Mutations in a minibinder designed against peptide deformylase

The target is peptide deformylase from Ligilactobacillus salivarius: MITMDNIIRDGNPTLRARAKAIEFPLSEEDKKLAHDMMEFLENSQNPEIAKKYHLRAGVGLAAPQVDVSKRMTAVLVPGIEDDDEPIFKHVLINPTILSESVQLAALGEGEGCLSVDRDIPGYVPRHDRIKLRWYDLDGNKHVERLRDYPAIVVQHEIDHLNGILFYDHINKEQPLTVPEGTIILE

The starting binder sequence is: GSRRRGGEGITREAFEQALRETISYLKRFKKRYPKMKKAAEEYIPVLERALNEGDDSLVERYAEQFIALLEEEFSEKNRHARHAKMLTQYLLLY

The predicted pose of the binder on its target:
Amino acid sequence: MITMDNIIRDGNPTLRARAKAIEFPLSEEDKKLAHDMMEFLENSQNPEIAKKYHLRAGVGLAAPQVDVSKRMTAVLVPGIEDDDEPIFKHVLINPTILSESVQLAALGEGEGCLSVDRDIPGYVPRHDRIKLRWYDLDGNKHVERLRDYPAIVVQHEIDHLNGILFYDHINKEQPLTVPEGTIILE
Amino acid sequence: GSRRRGGEGITREAFEQALRETISYLKRFKKRYPKMKKAAEEYIPVLERALNEGDDSLVERYAEQFIALLEEEFSEKNRHARHAKMLTQYLLLY
């Protein structure tokens, strides 16, 4: 079971490395990691479990954040209501952004990261829409277009695979300044 | 608070932009969440005085109180509350 103790923090060089592609078929170790990372996201979004184990709520977790420099990330964007199906729930193996919109967007709440212990205020401009390719645990290829919140989450997680942290995108001099035309998502 | 000093936080220009954004957002936020209306109506005038009259002496106190109330009234999953919190935390950098 992954807990906050397993999550490495900013300053650890693994968070700044370029993660390595995963070869198929997955090892038993890689399959277990994929299940454990998704389990963490589910547990972090369950109020009782998150309170019991002191988990910070999360919608994404990348393998580098648990000190594994491999191109794997879990994403769990929950449905609007508790009983709704998730908007996007996948473990992404070797994910690639095939195309991206000119239109930029940023979350109104800013961003946070399980590996960054402090709140860092500021808008994080990203592409509003992306075309995403990834492989599932069986090696099957998936291609999907994402927009708004799920697109931002996936871009955040892919950045982890490239050694990029969210605050790298924040305007250092004026954190609430974004490129002209950027949509602030509320 | 003794956060009227320059040089270690954000600039006055950045602070005033944040004041404008926070005021605008809180006017929408209080309509969306009636349980926060009274607190927002106490907080907004403090921000308006800071912006329009340069009197920012109460900003830190009301910002801290508003953050505390947001944390009490909303789950960590509520993105609108996190937005209000982010804007308010940014003001505390001044």

Nothing is measured in a laboratory: all structures are computed, and each effect reflects a prediction model's rating of the interface.

Trial 1 introduces E73K/H80R into the binder, and predicted affinity is essentially unchanged. Position 73 makes no lasting target contact. R80 forms a salt bridge with target E186, which the histidine only grazed, while binder Y25 stops packing against E186.

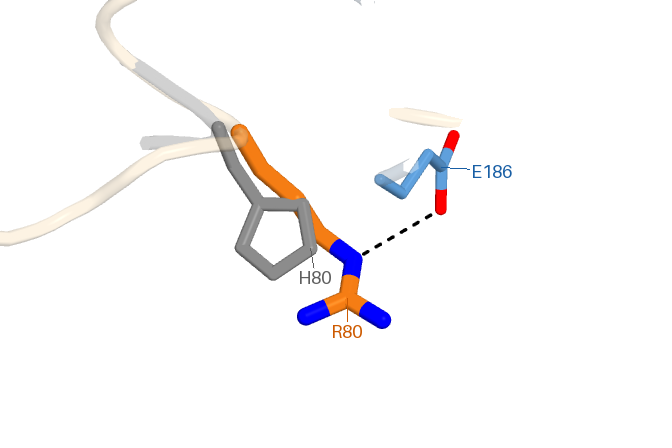
H80R beside target E186, with the old side chain gray, the new one orange and target residues blue. The close-ups each come from a single predicted structure, whose polar contacts are dashed; the description keeps to bonds found in a majority of the models.

In trial 2, A14G leaves predicted affinity about level. The alanine in helix 1 has no stable target contact, and glycine only brushes target Q174.

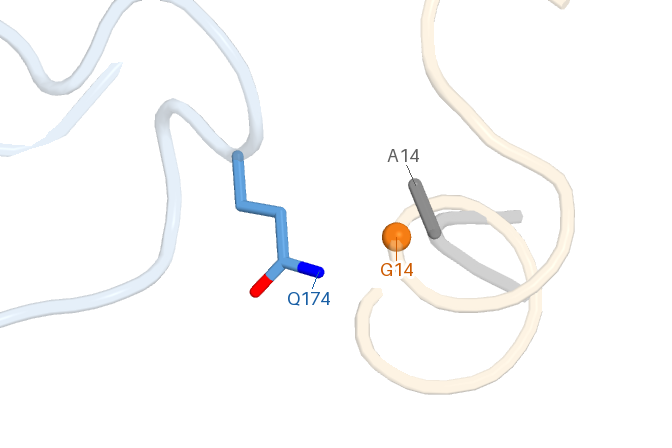
A14G beside target Q174.

Trial 3, R28N, is predicted to weaken binding. The shorter, neutral asparagine loses the salt bridge to target E186. That loss probably outweighs the hydrogen bonds that binder Y25 and R79 gain with the same residue.

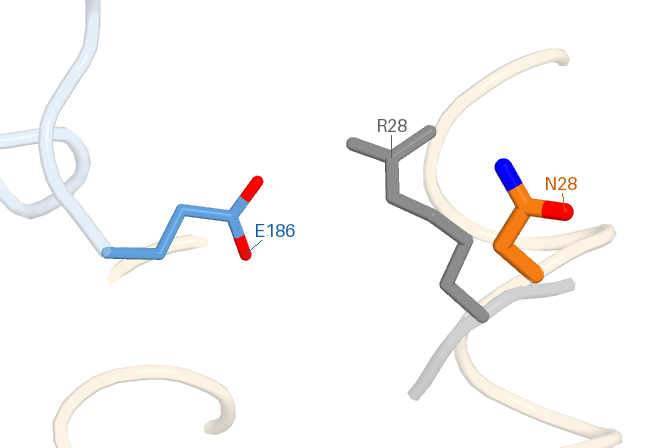
R28N beside target E186.

With Y90V in trial 4, predicted affinity rises sharply. In helix 4, valine rests against target P121, P175 and L176, as tyrosine did. Elsewhere, binder I10 and A14 gain contact with target P175 and Q174, respectively, and binder Q17 hydrogen bonds to the target L176 backbone. The smaller side chain may fit this nonpolar patch better, letting helix 1 and the preceding loop settle closer. This variant becomes the parent sequence, the basis for further mutation and comparison.

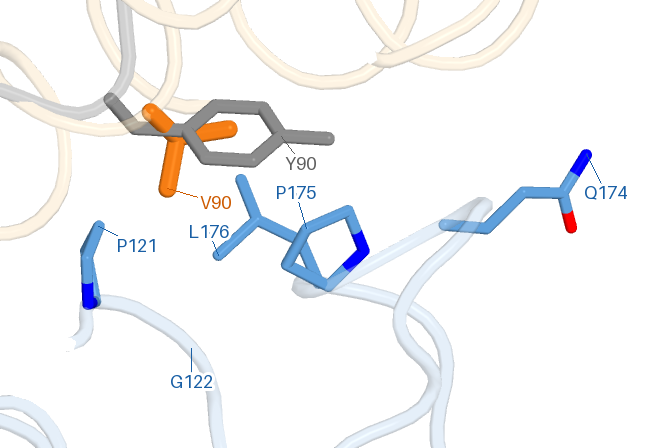
Y90V among target P121, G122, Q174, P175 and L176.

Trial 5, E13D/L87F, gives a far poorer predicted binder. D13 loses a faint contact with target Q174, while F87 keeps the leucine's contact with target L176 and also reaches Y123. Hydrogen bonds disappear between binder Q17 and target L176 and T177, and between binder E21 and target Y123. The larger ring may crowd helix 1, but neither mutation is tested alone.

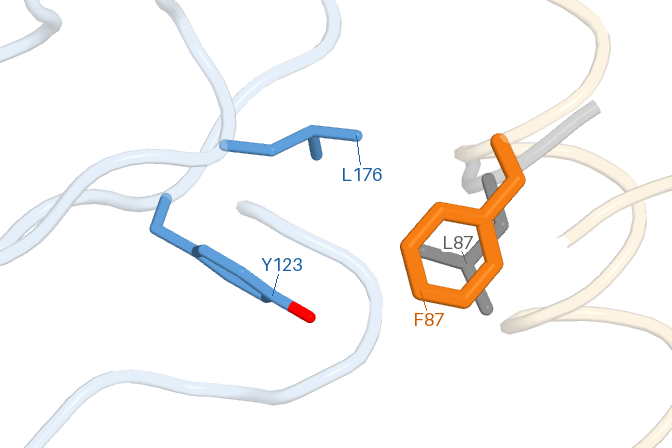
L87F beside target Y123 and L176.

Trial 6 combines A14G/H80R and is predicted to strengthen binding. G14 touches target Q174 more lightly than alanine did, and binder I10 and T11 gain hydrogen bonds to the backbone of target K172 and E173. R80 forms a salt bridge with target E186 as binder R28 loses its own. Removing the methyl group may let the backbones approach, although neither mutation can be credited alone, and both appeared without benefit before Y90V. Both are carried into the parent sequence.

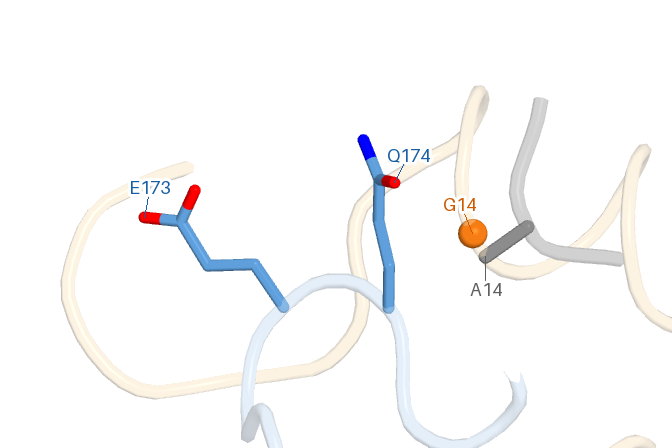
A14G beside target E173 and Q174.

R82S, in trial 7, makes little difference to predicted affinity. Serine still contacts target E109 but cannot keep the salt bridge, suggesting that this charge pair is dispensable.

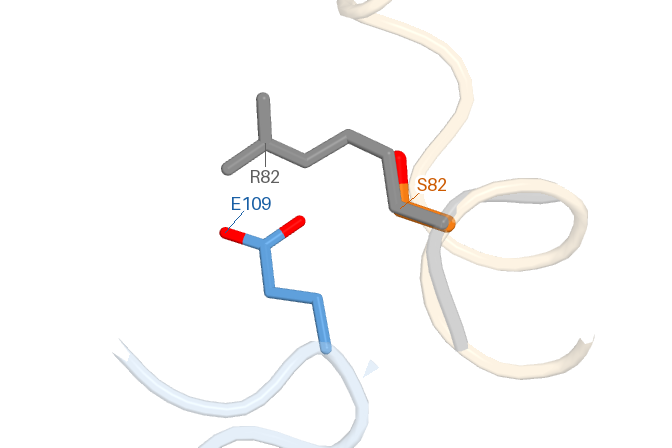
R82S beside target E109.

Trial 8 tests R79A, and predicted affinity holds steady. Alanine stays against target E186 but no longer reaches Y149, so the long side chain appears to add little.

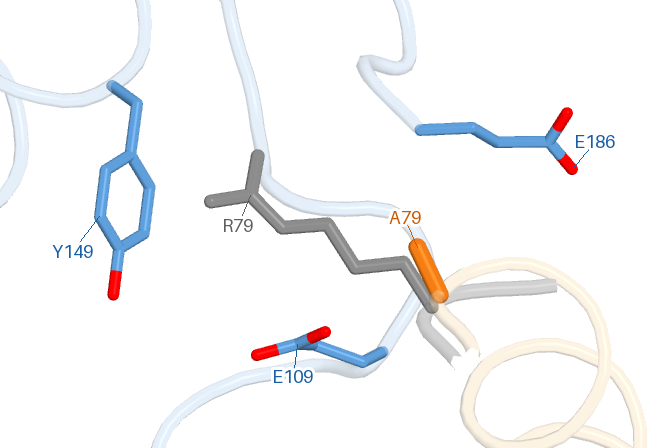
R79A with target E109, Y149 and E186.

In trial 9, E13A/G14N, predicted affinity falls. A13 loses the glutamate's hydrogen bond and packing with target Q174. N14 lies against target Q174, P175 and L176 and hydrogen bonds to L176 and T177, but binder I10, T11 and Q17 lose hydrogen bonds to the target backbone. The new contacts may displace more useful ones, though the loss of E13 could also be responsible.

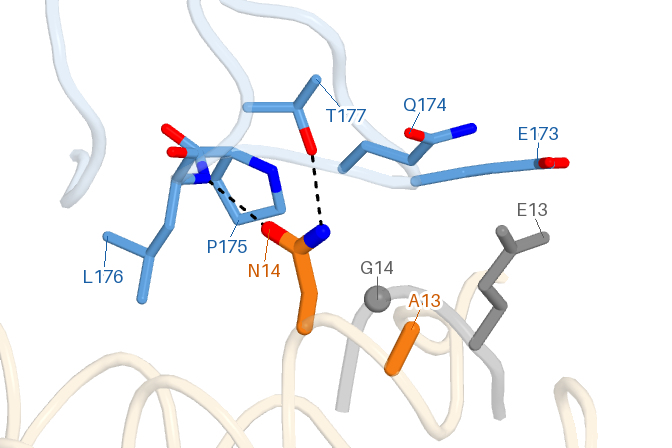
E13A/G14N with target E173, Q174, P175, L176 and T177.

Trial 10, Y43L, yields a comparable predicted binder. Neither side chain at this helix 2 position makes a sustained contact with the target.

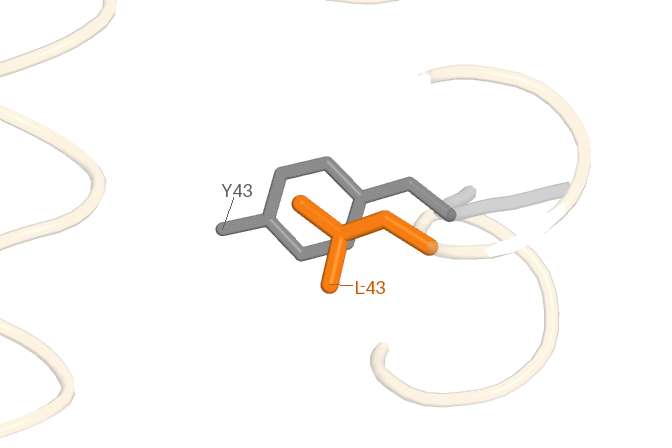
Y43L, with no target residue near enough to draw.

For G7H/Q17K in trial 11, predicted affinity stays about the same. Loop position 7 only skims target E173 in either form. K17 remains against target L176 and T177 without the glutamine's hydrogen bonds, which suggests that packing can suffice here.

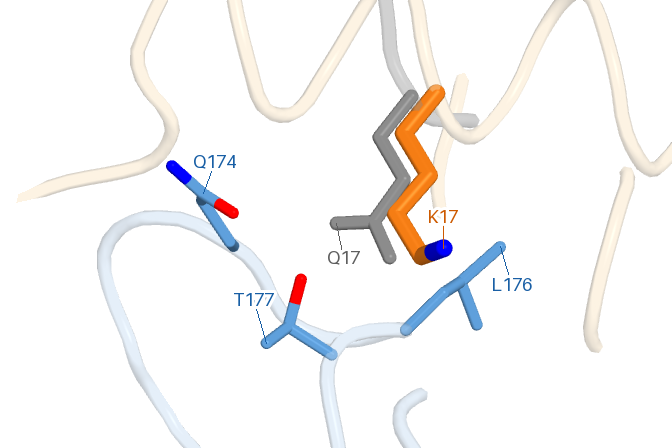
Q17K beside target Q174, L176 and T177.

Trial 12 applies E21K/R79Q with no appreciable change in predicted affinity. K21 loses the hydrogen bond to target Y123 but still meets L176, and Q79 releases target Y149 while staying against E186. A negative charge at position 21 therefore seems unnecessary.

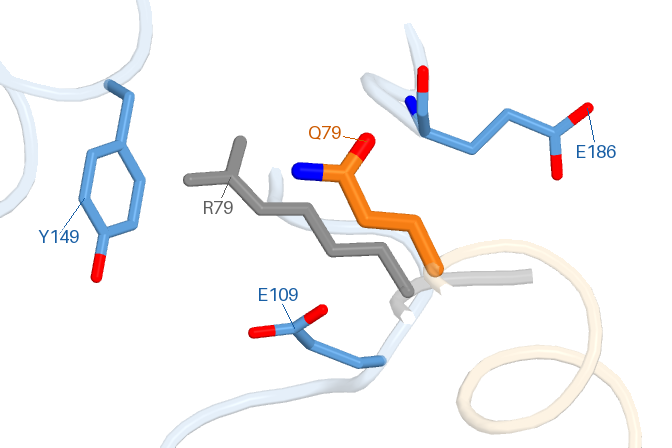
R79Q with target E109, Y149 and E186.

The G9Y/R82I variant of trial 13 is a poorer predicted binder. Y9 loses the glycine's light contacts with target K172 and E173, and the backbone hydrogen bond between binder I10 and target K172 disappears. I82 touches target E109 without a salt bridge. Since R82S tolerated that loss, the bulky loop tyrosine or the branched isoleucine is a likelier cause, but their effects are not separated.

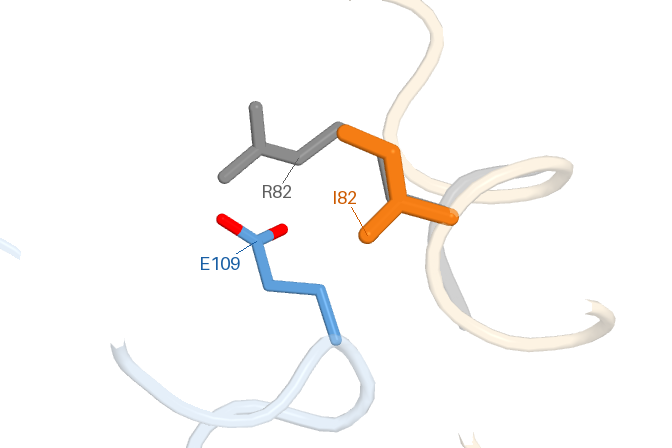
R82I beside target E109.

Trial 14, E21L/R80K, roughly matches the parent sequence in predicted affinity. Leucine gives up the hydrogen bond to target Y123 and keeps the contact with L176. Lysine preserves the salt bridge to target E186, so either basic residue appears to serve.

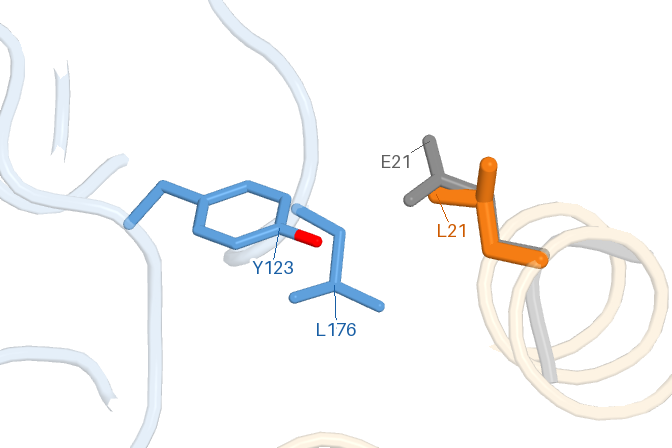
E21L beside target Y123 and L176.

After R79G in trial 15, predicted affinity is much as before. Glycine loses the contacts with target Y149 and E186, further evidence that this side chain contributes little.

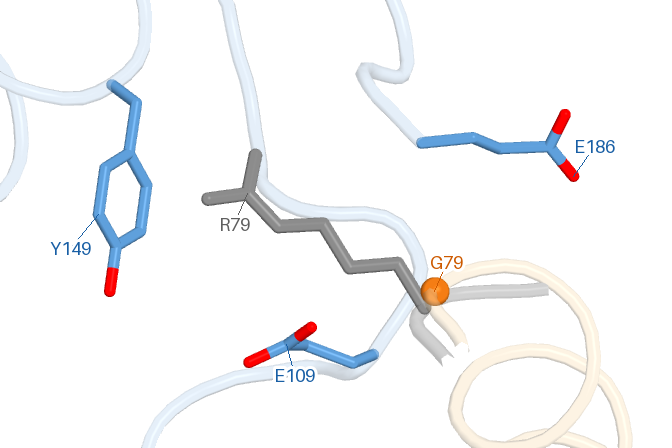
R79G with target E109, Y149 and E186.

In trial 16, G9Q is predicted to neither strengthen nor weaken binding appreciably. Like glycine, glutamine only grazes target K172 and E173. A new salt bridge between binder R79 and target E109 brings no evident benefit.

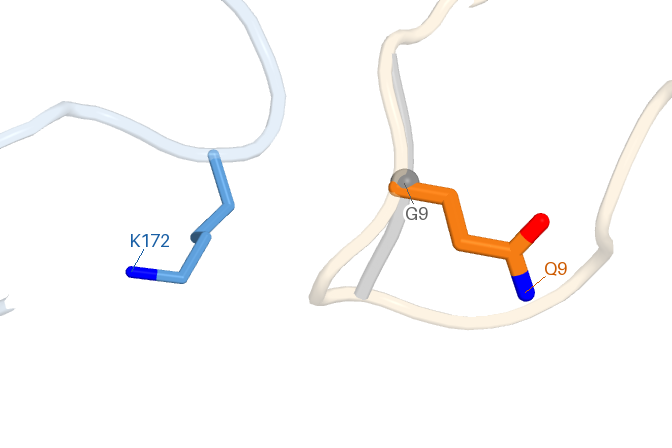
G9Q beside target K172.

Trial 17 introduces E21Q, and predicted affinity remains similar. Glutamine hydrogen bonds to the target L176 backbone instead of Y123, while binder Q17 loses its bond to that backbone, possibly an even exchange.

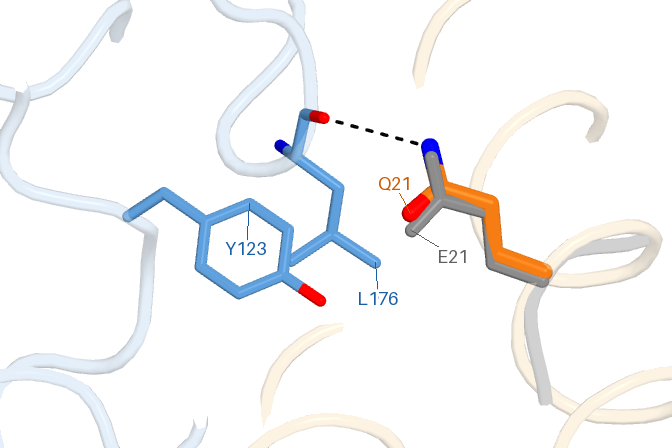
E21Q beside target Y123 and L176.

Trial 18, E21L/R82E, has no clear effect on predicted affinity. L21 again keeps its contact with target L176 without the bond to Y123. E82 loses the salt bridge and scarcely meets target E109, so even a like charge seems tolerated here.

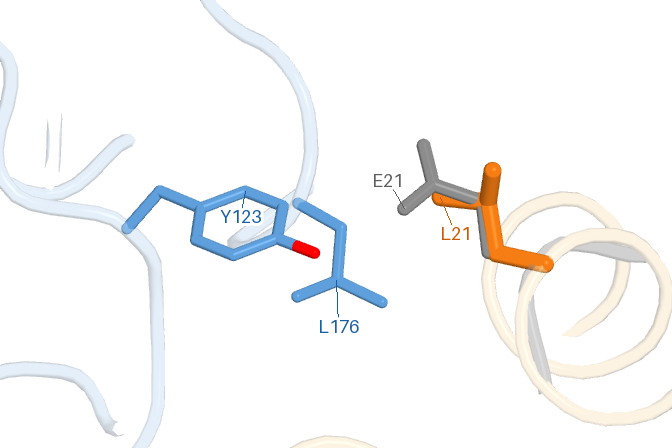
E21L beside target Y123 and L176.

The best design overall is A14G/H80R/Y90V from trial 6, a far better predicted binder than the start, with a confidently modelled interface. Its sequence is: GSRRRGGEGITREGFEQALRETISYLKRFKKRYPKMKKAAEEYIPVLERALNEGDDSLVERYAEQFIALLEEEFSEKNRRARHAKMLTQVLLLY

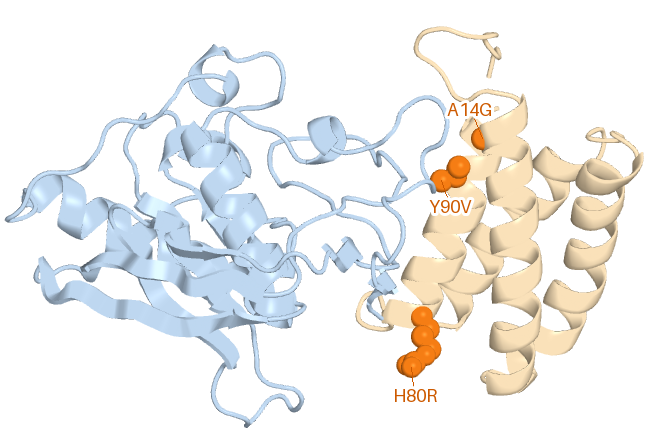
The final complex, with the target pale blue, the binder pale orange and side chains that differ from the start as orange spheres.

The predictions favor a binder that covers the target's nonpolar P121, P175 and L176 patch with aliphatic side chains from helix 4, here M86, L87 and V90. Compact valine in place of tyrosine at position 90 is the clearest gain. They also favor a close approach to target K172 through T177, where binder I10, T11, E13 and Q17 form hydrogen bonds. With V90 present, glycine at position 14 beside this stretch helps in combination with a basic residue at position 80 facing target E186.

Binder positions 21, 79 and 82 accept varied side chains, and their contacts with target Y123, Y149 and E109 appear to matter little. The predictions argue against R28N, at least while R28 supplies the salt bridge to target E186. They also suggest avoiding an aromatic ring at position 87, asparagine at position 14 and the G9Y/R82I combination, although these cautions all rest on paired mutations.